A phenylalanine sits on a helix of the target, a SnoaL-like domain-containing protein from Cyanophyceae, with a proline, an isoleucine and a methionine in the following turns. A 78-residue helical minibinder is modelled against this nonpolar patch and its surroundings. All structures and binding outcomes here are computed, and experiments might disagree.

Target sequence: MDPSPLFVTPETKQETILDIAKRLIAAVEANNIEEYITYFAPDGAYKIANNPPIIGPQAIKDFALPIMGMFSKVSHDVHNMWQVDDNTVTVELDVTYFRKDGKVFKFPCLNIIRFQGNKVQEYQAFLDANPAFS

Starting binder: DDDDEEAALAAILRKLASLMDVLITLIFRVEARLENASGEERRELERELRVLRAMLREAMRDFAEKNAERERARRRRQ

Mutations always refer to the binder. Each design is made from, and compared with, the template: the best design up to that point.

## Design 1

Problem: Is F28R+E31Q+E35K predicted to improve binding?

Solution: No, predicted binding is worse. On binder helix 1, F28 rests against target M70 and R99, whereas R28 lies beside the similarly charged target K100. Q31 trades a salt bridge with target R99 for a hydrogen bond to D101, and position 35 makes no lasting contact. Lost nonpolar contact and charge repulsion may both contribute.

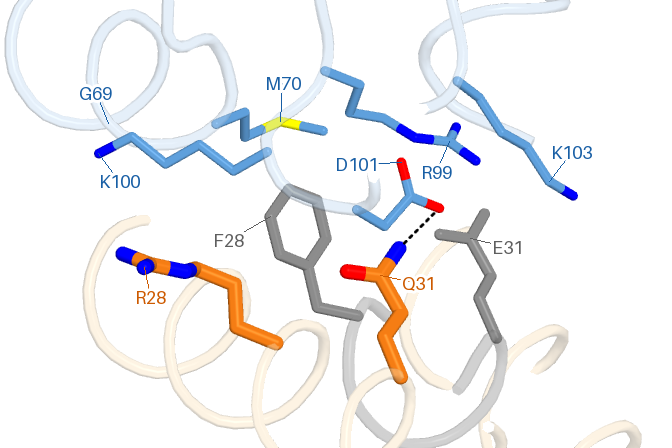
F28R and E31Q near target M70, R99, K100 and D101, with old side chains gray, new ones orange and target residues blue. Dashes in these pictures mark polar contacts in a single prediction; some don't hold up in repeat predictions, and the text doesn't count them.

## Design 2

Problem: If D21A+E31Q+R53K were built, would it be expected to outbind the template?

Solution: Probably not; it would fall far short. The template's E31 pairs with target R99, its R53 on helix 2 hydrogen-bonds to the backbone of target F133 and S134, and its D21 grazes target P66. The variant cannot be placed reliably, so the cause stays open.

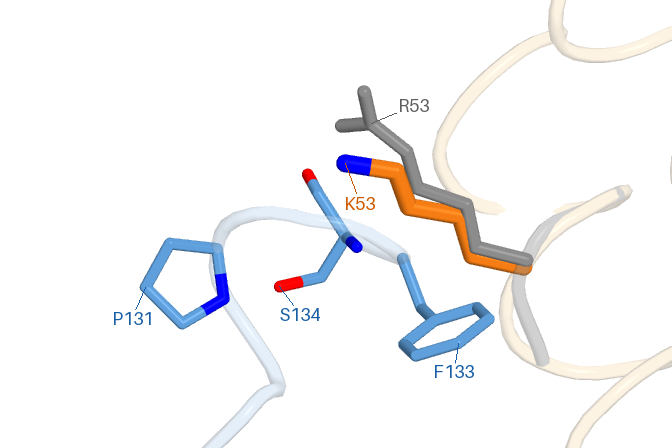
R53K, overlaid on the template's pose, near target F133 and S134.

## Design 3

Problem: After M20I+I24M+F28I, does the modelled binder attach better?

Solution: No, it attaches much less well in the model. I20 keeps target F63 and P66 but loses I67, M24 shifts from target P66 to I67 while keeping M70, and I28 adds target D101. Binder E31 also gains a salt bridge with target K103. These contacts do not explain so large a drop.

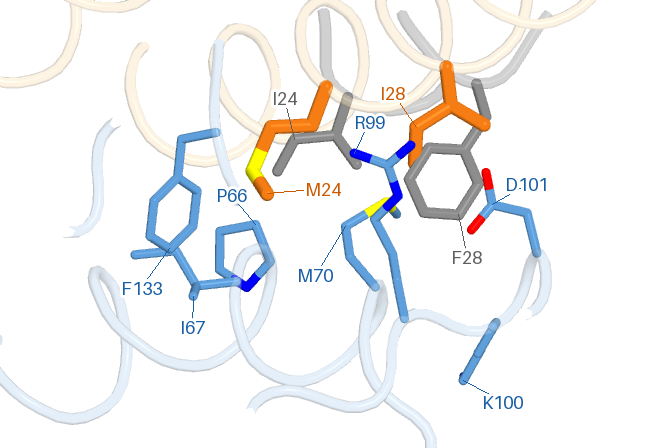
F28I and I24M near target P66, I67, M70 and R99.

## Design 4

Problem: Would E31S+L52T bind better or worse than the template?

Solution: Worse, by prediction. S31 gives up the salt bridge with target R99 and hydrogen-bonds to the backbone of target S134, perhaps a poor exchange in this setting. Position 52 has no stable contact, though threonine suits a helix less well than leucine.

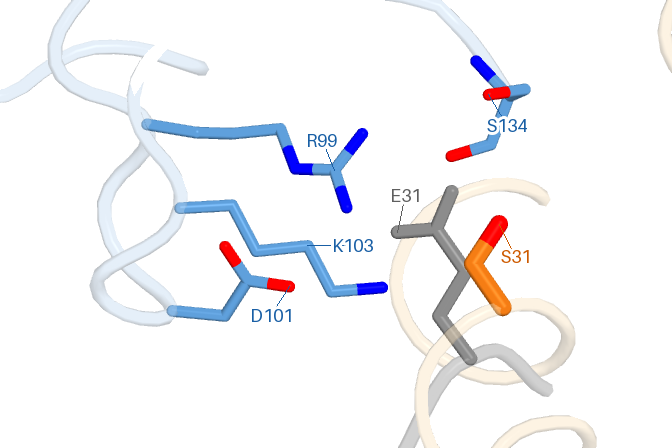
E31S near target R99, D101 and S134.

## Design 5

Problem: Does E31D+E65R+E71D hold the target more tightly?

Solution: Seemingly not; its predicted grip loosens. The shorter D31 loses the salt bridge with target R99 but stays near the negative D101, plausibly keeping repulsion without compensation. Binder position 65 still grazes target P52, and 71 still meets target I55.

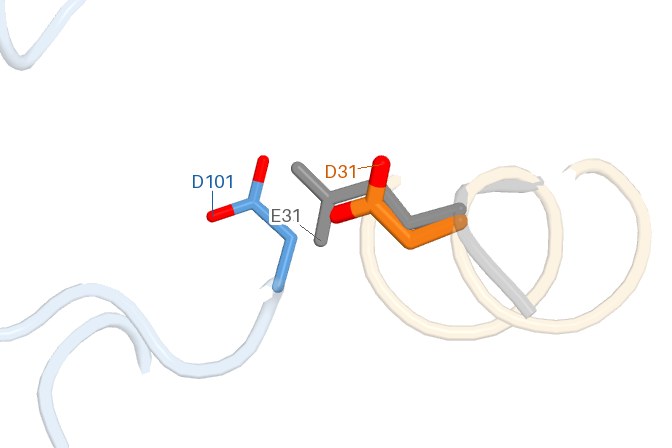
E31D beside target D101, with the old binder overlaid on the new pose.

## Design 6

Problem: Does A17S+F28L+R53Q make the modelled association less stable?

Solution: Yes, it becomes less stable in the model. S17 gains a hydrogen bond to the backbone of target D62, but L28 leaves target M70 and R99 for K100. Q53 keeps its backbone bond to target S134, while the bond to F133 passes to binder R57. Leaving M70 may be the cost, but no mutation is isolated.

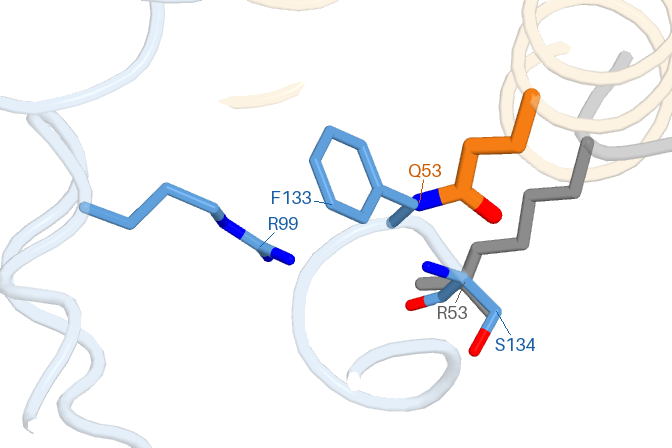
R53Q near target R99, F133 and S134.

## Design 7

Problem: Is I24R predicted to improve binding?

Solution: No, predicted binding is far worse. Binder I24 lies against target P66 and M70, and with arginine there no dependable complex emerges. A long, charged side chain probably fits this nonpolar surface poorly.

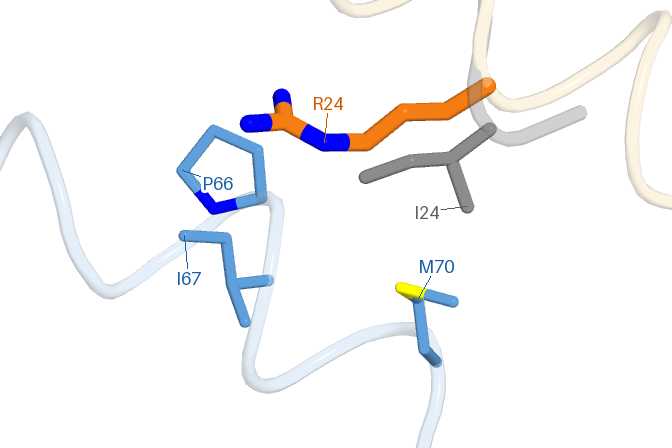
I24R, overlaid on the template's pose, near target P66, I67 and M70.

## Design 8

Problem: If R53Y+F63V were built, would it be expected to outbind the template?

Solution: Probably not; it would trail by a wide margin. Binder R53 bonds to the target's chain end, and binder F63 covers target I54, D62 and F63. Tyrosine lacks arginine's flexibility and valine covers less than a ring, but the variant's placement is too uncertain to tell which matters.

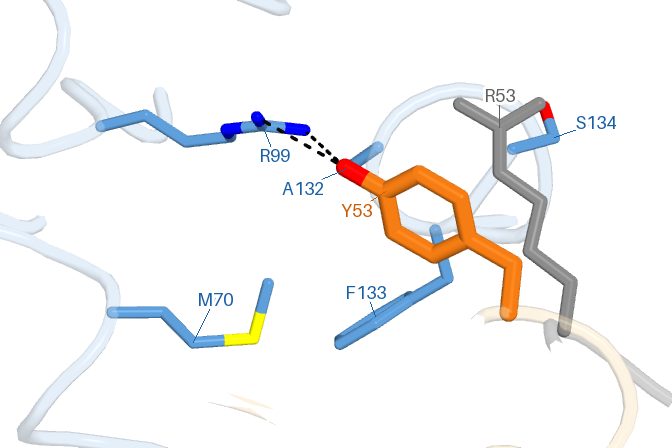
R53Y near target R99, F133 and S134.

## Design 9

Problem: After I24L+R61K, does the modelled binder attach better?

Solution: No, its predicted attachment is much weaker. L24 keeps target M70 but swaps P66 for G69, and K61 loses a faint contact with target N51 and P52. Binder M20 comes off target F63 and I67, and binder F28 off M70. Binder R53's new salt bridge with target D101 apparently cannot offset that lost packing.

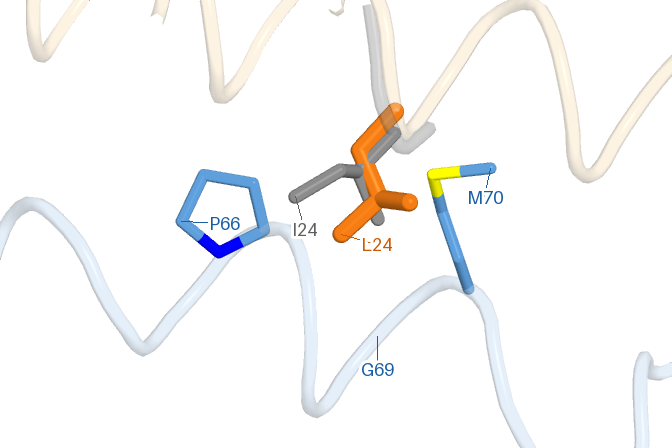
I24L near target P66, G69 and M70, with the old binder overlaid on the new pose.

## Design 10

Problem: Would K15E+A17S bind better or worse than the template?

Solution: Better, by prediction, and it becomes the template. Binder A17 only brushes target D62 and P66, while serine's hydroxyl allows a hydrogen bond to the D62 backbone. Position 15 makes no lasting contact. The bond is a plausible contributor, although it also appears in the unsuccessful design 6.

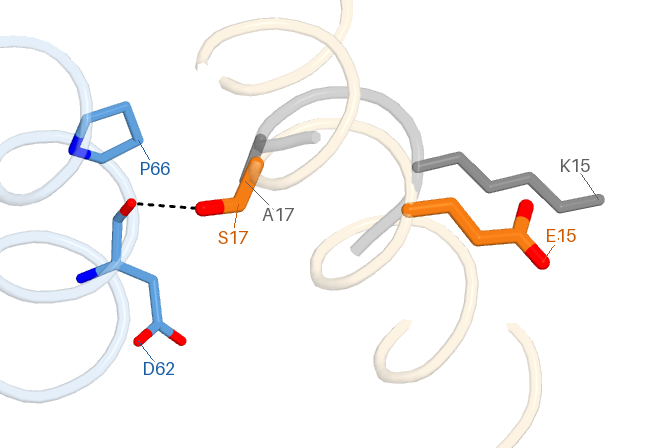
A17S and K15E, with target D62 and P66.

## Design 11

Problem: Does I24G+F28L+E31S hold the target more tightly?

Solution: Seemingly yes; its predicted grip tightens, and it becomes the template. G24 only skims target M70, but binder I27 now reaches M70, and binder M60 takes over target I67 from M20. L28 meets target M70, R99 and D101, while the uncharged S31 hydrogen-bonds to target R99, D101 and K103. F28L and E31S each appear in earlier setbacks, so the room freed at 24 may let them seat differently.

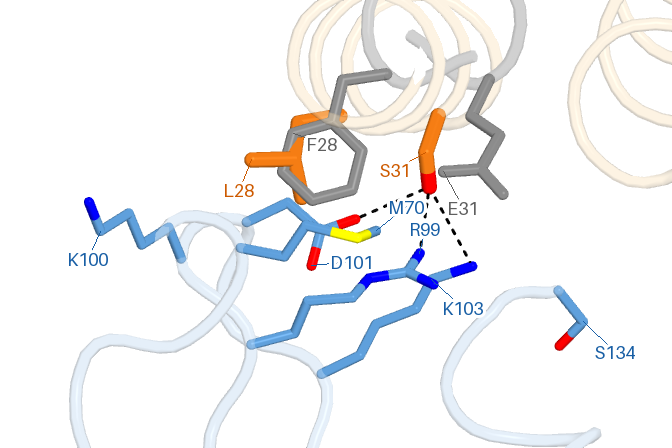
F28L and E31S near target M70, R99, D101 and K103.

## Design 12

Problem: Does R29D+E40R make the modelled association less stable?

Solution: No, predicted stability is about the same, and the template stays. Neither position, on helix 1 and helix 2 respectively, contacts the target steadily before or after, which probably explains why reversing both charges matters little.

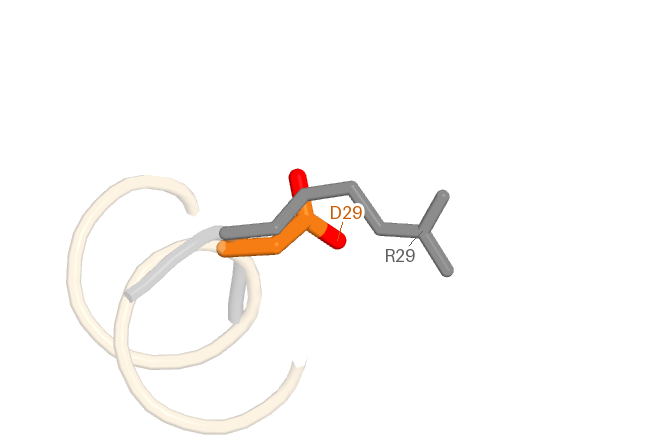
R29D, with no target residue close enough to draw.

## Design 13

Problem: Is S17T+E35I+F63Y predicted to improve binding?

Solution: No, predicted binding is far worse, with no trustworthy pose. In the template, S17 bonds to target D62, E35 grazes target D101, and F63 nestles against target I54, A59, D62 and F63. Tyrosine's hydroxyl or threonine's methyl might crowd these sites.

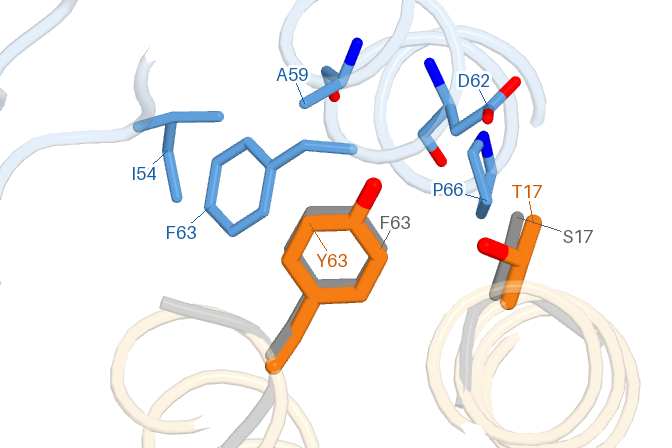
F63Y and S17T, overlaid on the template's pose, near target I54, A59, D62 and F63.

## Design 14

Problem: If M20I+D21L+A64W were built, would it be expected to outbind the template?

Solution: Probably not; it would fall well behind. I20 swaps target F63 for I67, and L21 settles against target P66. W64 spreads from target P52 onto N51, I54 and F63, while binder F63 loses I54 and binder R53 loses target F133. The bulky tryptophan may displace useful contacts.

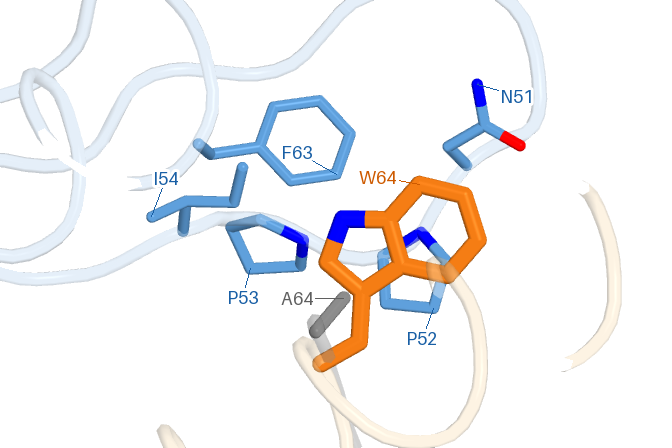
A64W near target N51, P52, I54 and F63.

## Design 15

Problem: After R57F, does the modelled binder attach better?

Solution: Yes, it is predicted to attach better, and it becomes the template. On helix 2, R57 hardly reaches target N130, whereas F57 lies against both N130 and F133. This mutation stands alone, and its benefit probably comes from burying an aromatic ring beside the target's own.

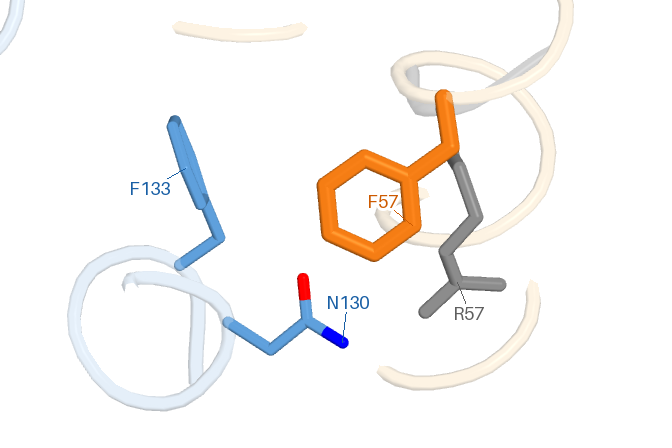
R57F beside target N130 and F133.

## Design 16

Problem: Would S31E+N36R+R61Q bind better or worse than the template?

Solution: Much worse, by prediction. E31 abandons the hydrogen bonds to target R99, D101 and K103 and rests against K100. Q61 still bonds to target N51 but leaves P52, and position 36 stays free. The binder shifts, taking I27 and L28 off target M70. Glutamate may be too large for the spot serine occupies.

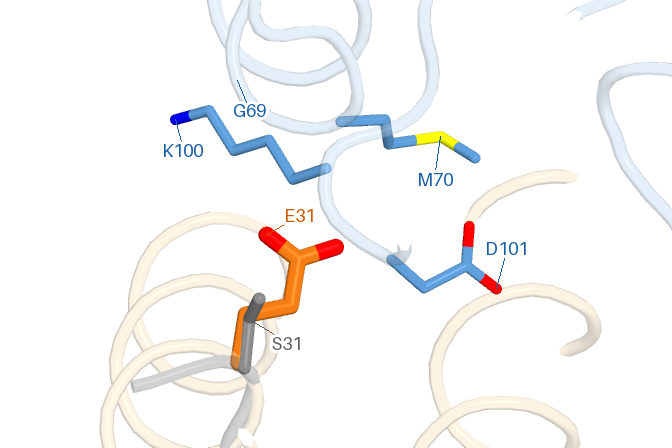
S31E near target M70, K100 and D101, with the old binder overlaid on the new pose.

## Design 17

Problem: Does L28I hold the target more tightly?

Solution: Seemingly not; its predicted grip stays similar, and the template keeps L28. Isoleucine, alike in size and chemistry, meets the same target M70, R99 and D101. Binder F57 loses target N130 at no evident cost.

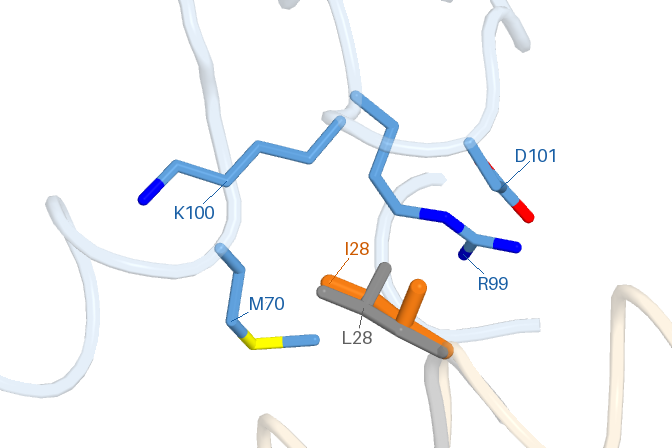
L28I near target M70, R99 and D101.

## Design 18

Problem: Does L28F+L56K+F63G make the modelled association less stable?

Solution: Yes, predicted stability falls sharply, and no pose is credible. The mutations add bulk near target M70, put a charge where leucine meets target F133, and remove the ring covering target I54, A59, D62 and F63. Any could be responsible.

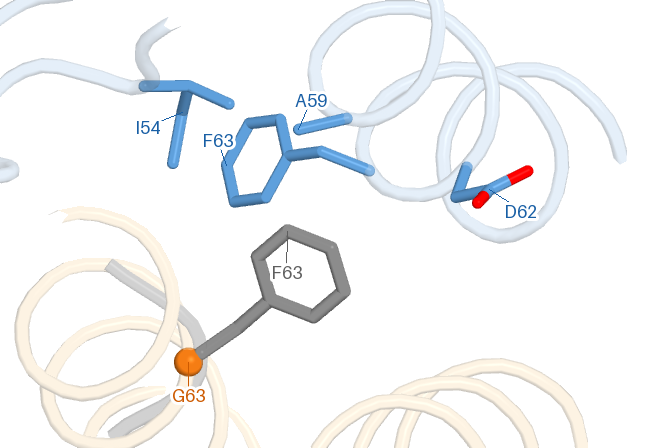
F63G, overlaid on the template's pose, near target I54, A59, D62 and F63.

## Design 19

Problem: Is L28A+E71Y predicted to improve binding?

Solution: No, predicted binding is far worse. A28 touches target G69 instead of M70, R99 and D101, while Y71 keeps target I55. The binder moves: S17 loses its bond to target D62, M20 leaves target F63, and S31 loses target R99. Alanine may be too small to hold helix 1 in place.

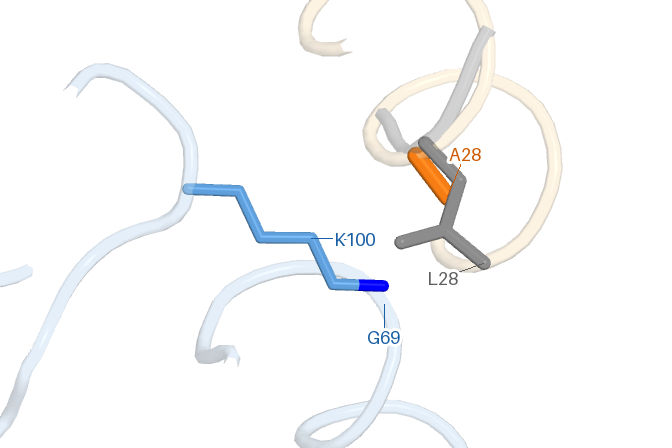
L28A near target G69 and K100, with the old binder overlaid on the new pose.

## What the target wants

Design 15 is the best overall, carrying K15E+A17S+I24G+F28L+E31S+R57F. It is predicted to bind far better than the starting binder, with a confidently modelled interface.

Final binder: DDDDEEAALAAILRELSSLMDVLGTLILRVSARLENASGEERRELERELRVLRAMLFEAMRDFAEKNAERERARRRRQ

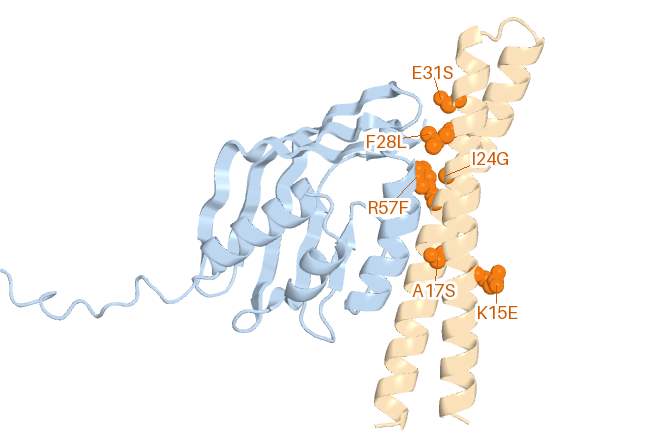
The final complex, with the target pale blue, the binder pale orange and side chains that differ from the start as orange spheres.

On helix 1, the predictions favor nonpolar M20 against target F63 and P66, and I27 plus leucine or isoleucine at 28 against target M70. They favor glycine at 24 together with L28 and a serine at 31 that bonds to target R99, D101 and K103. Serine at 17 adds a bond to the backbone of target D62.

On helix 2, they favor an aromatic ring at 57, joining binder R53 and L56 around target F133. Binder M60 covers target F63 and I67, and binder F63 covers target I54, A59, D62 and F63. Binder R61 and the small A64 meet target P52, while binder N67 and E71 meet target I55.

The predictions argue against arginine at 24 and against shifts that pull binder 28 off target M70. Every design replacing M20, R53 or binder F63 also fares worse, as do those with alanine at 28 or tryptophan at 64, though other mutations always accompany these changes.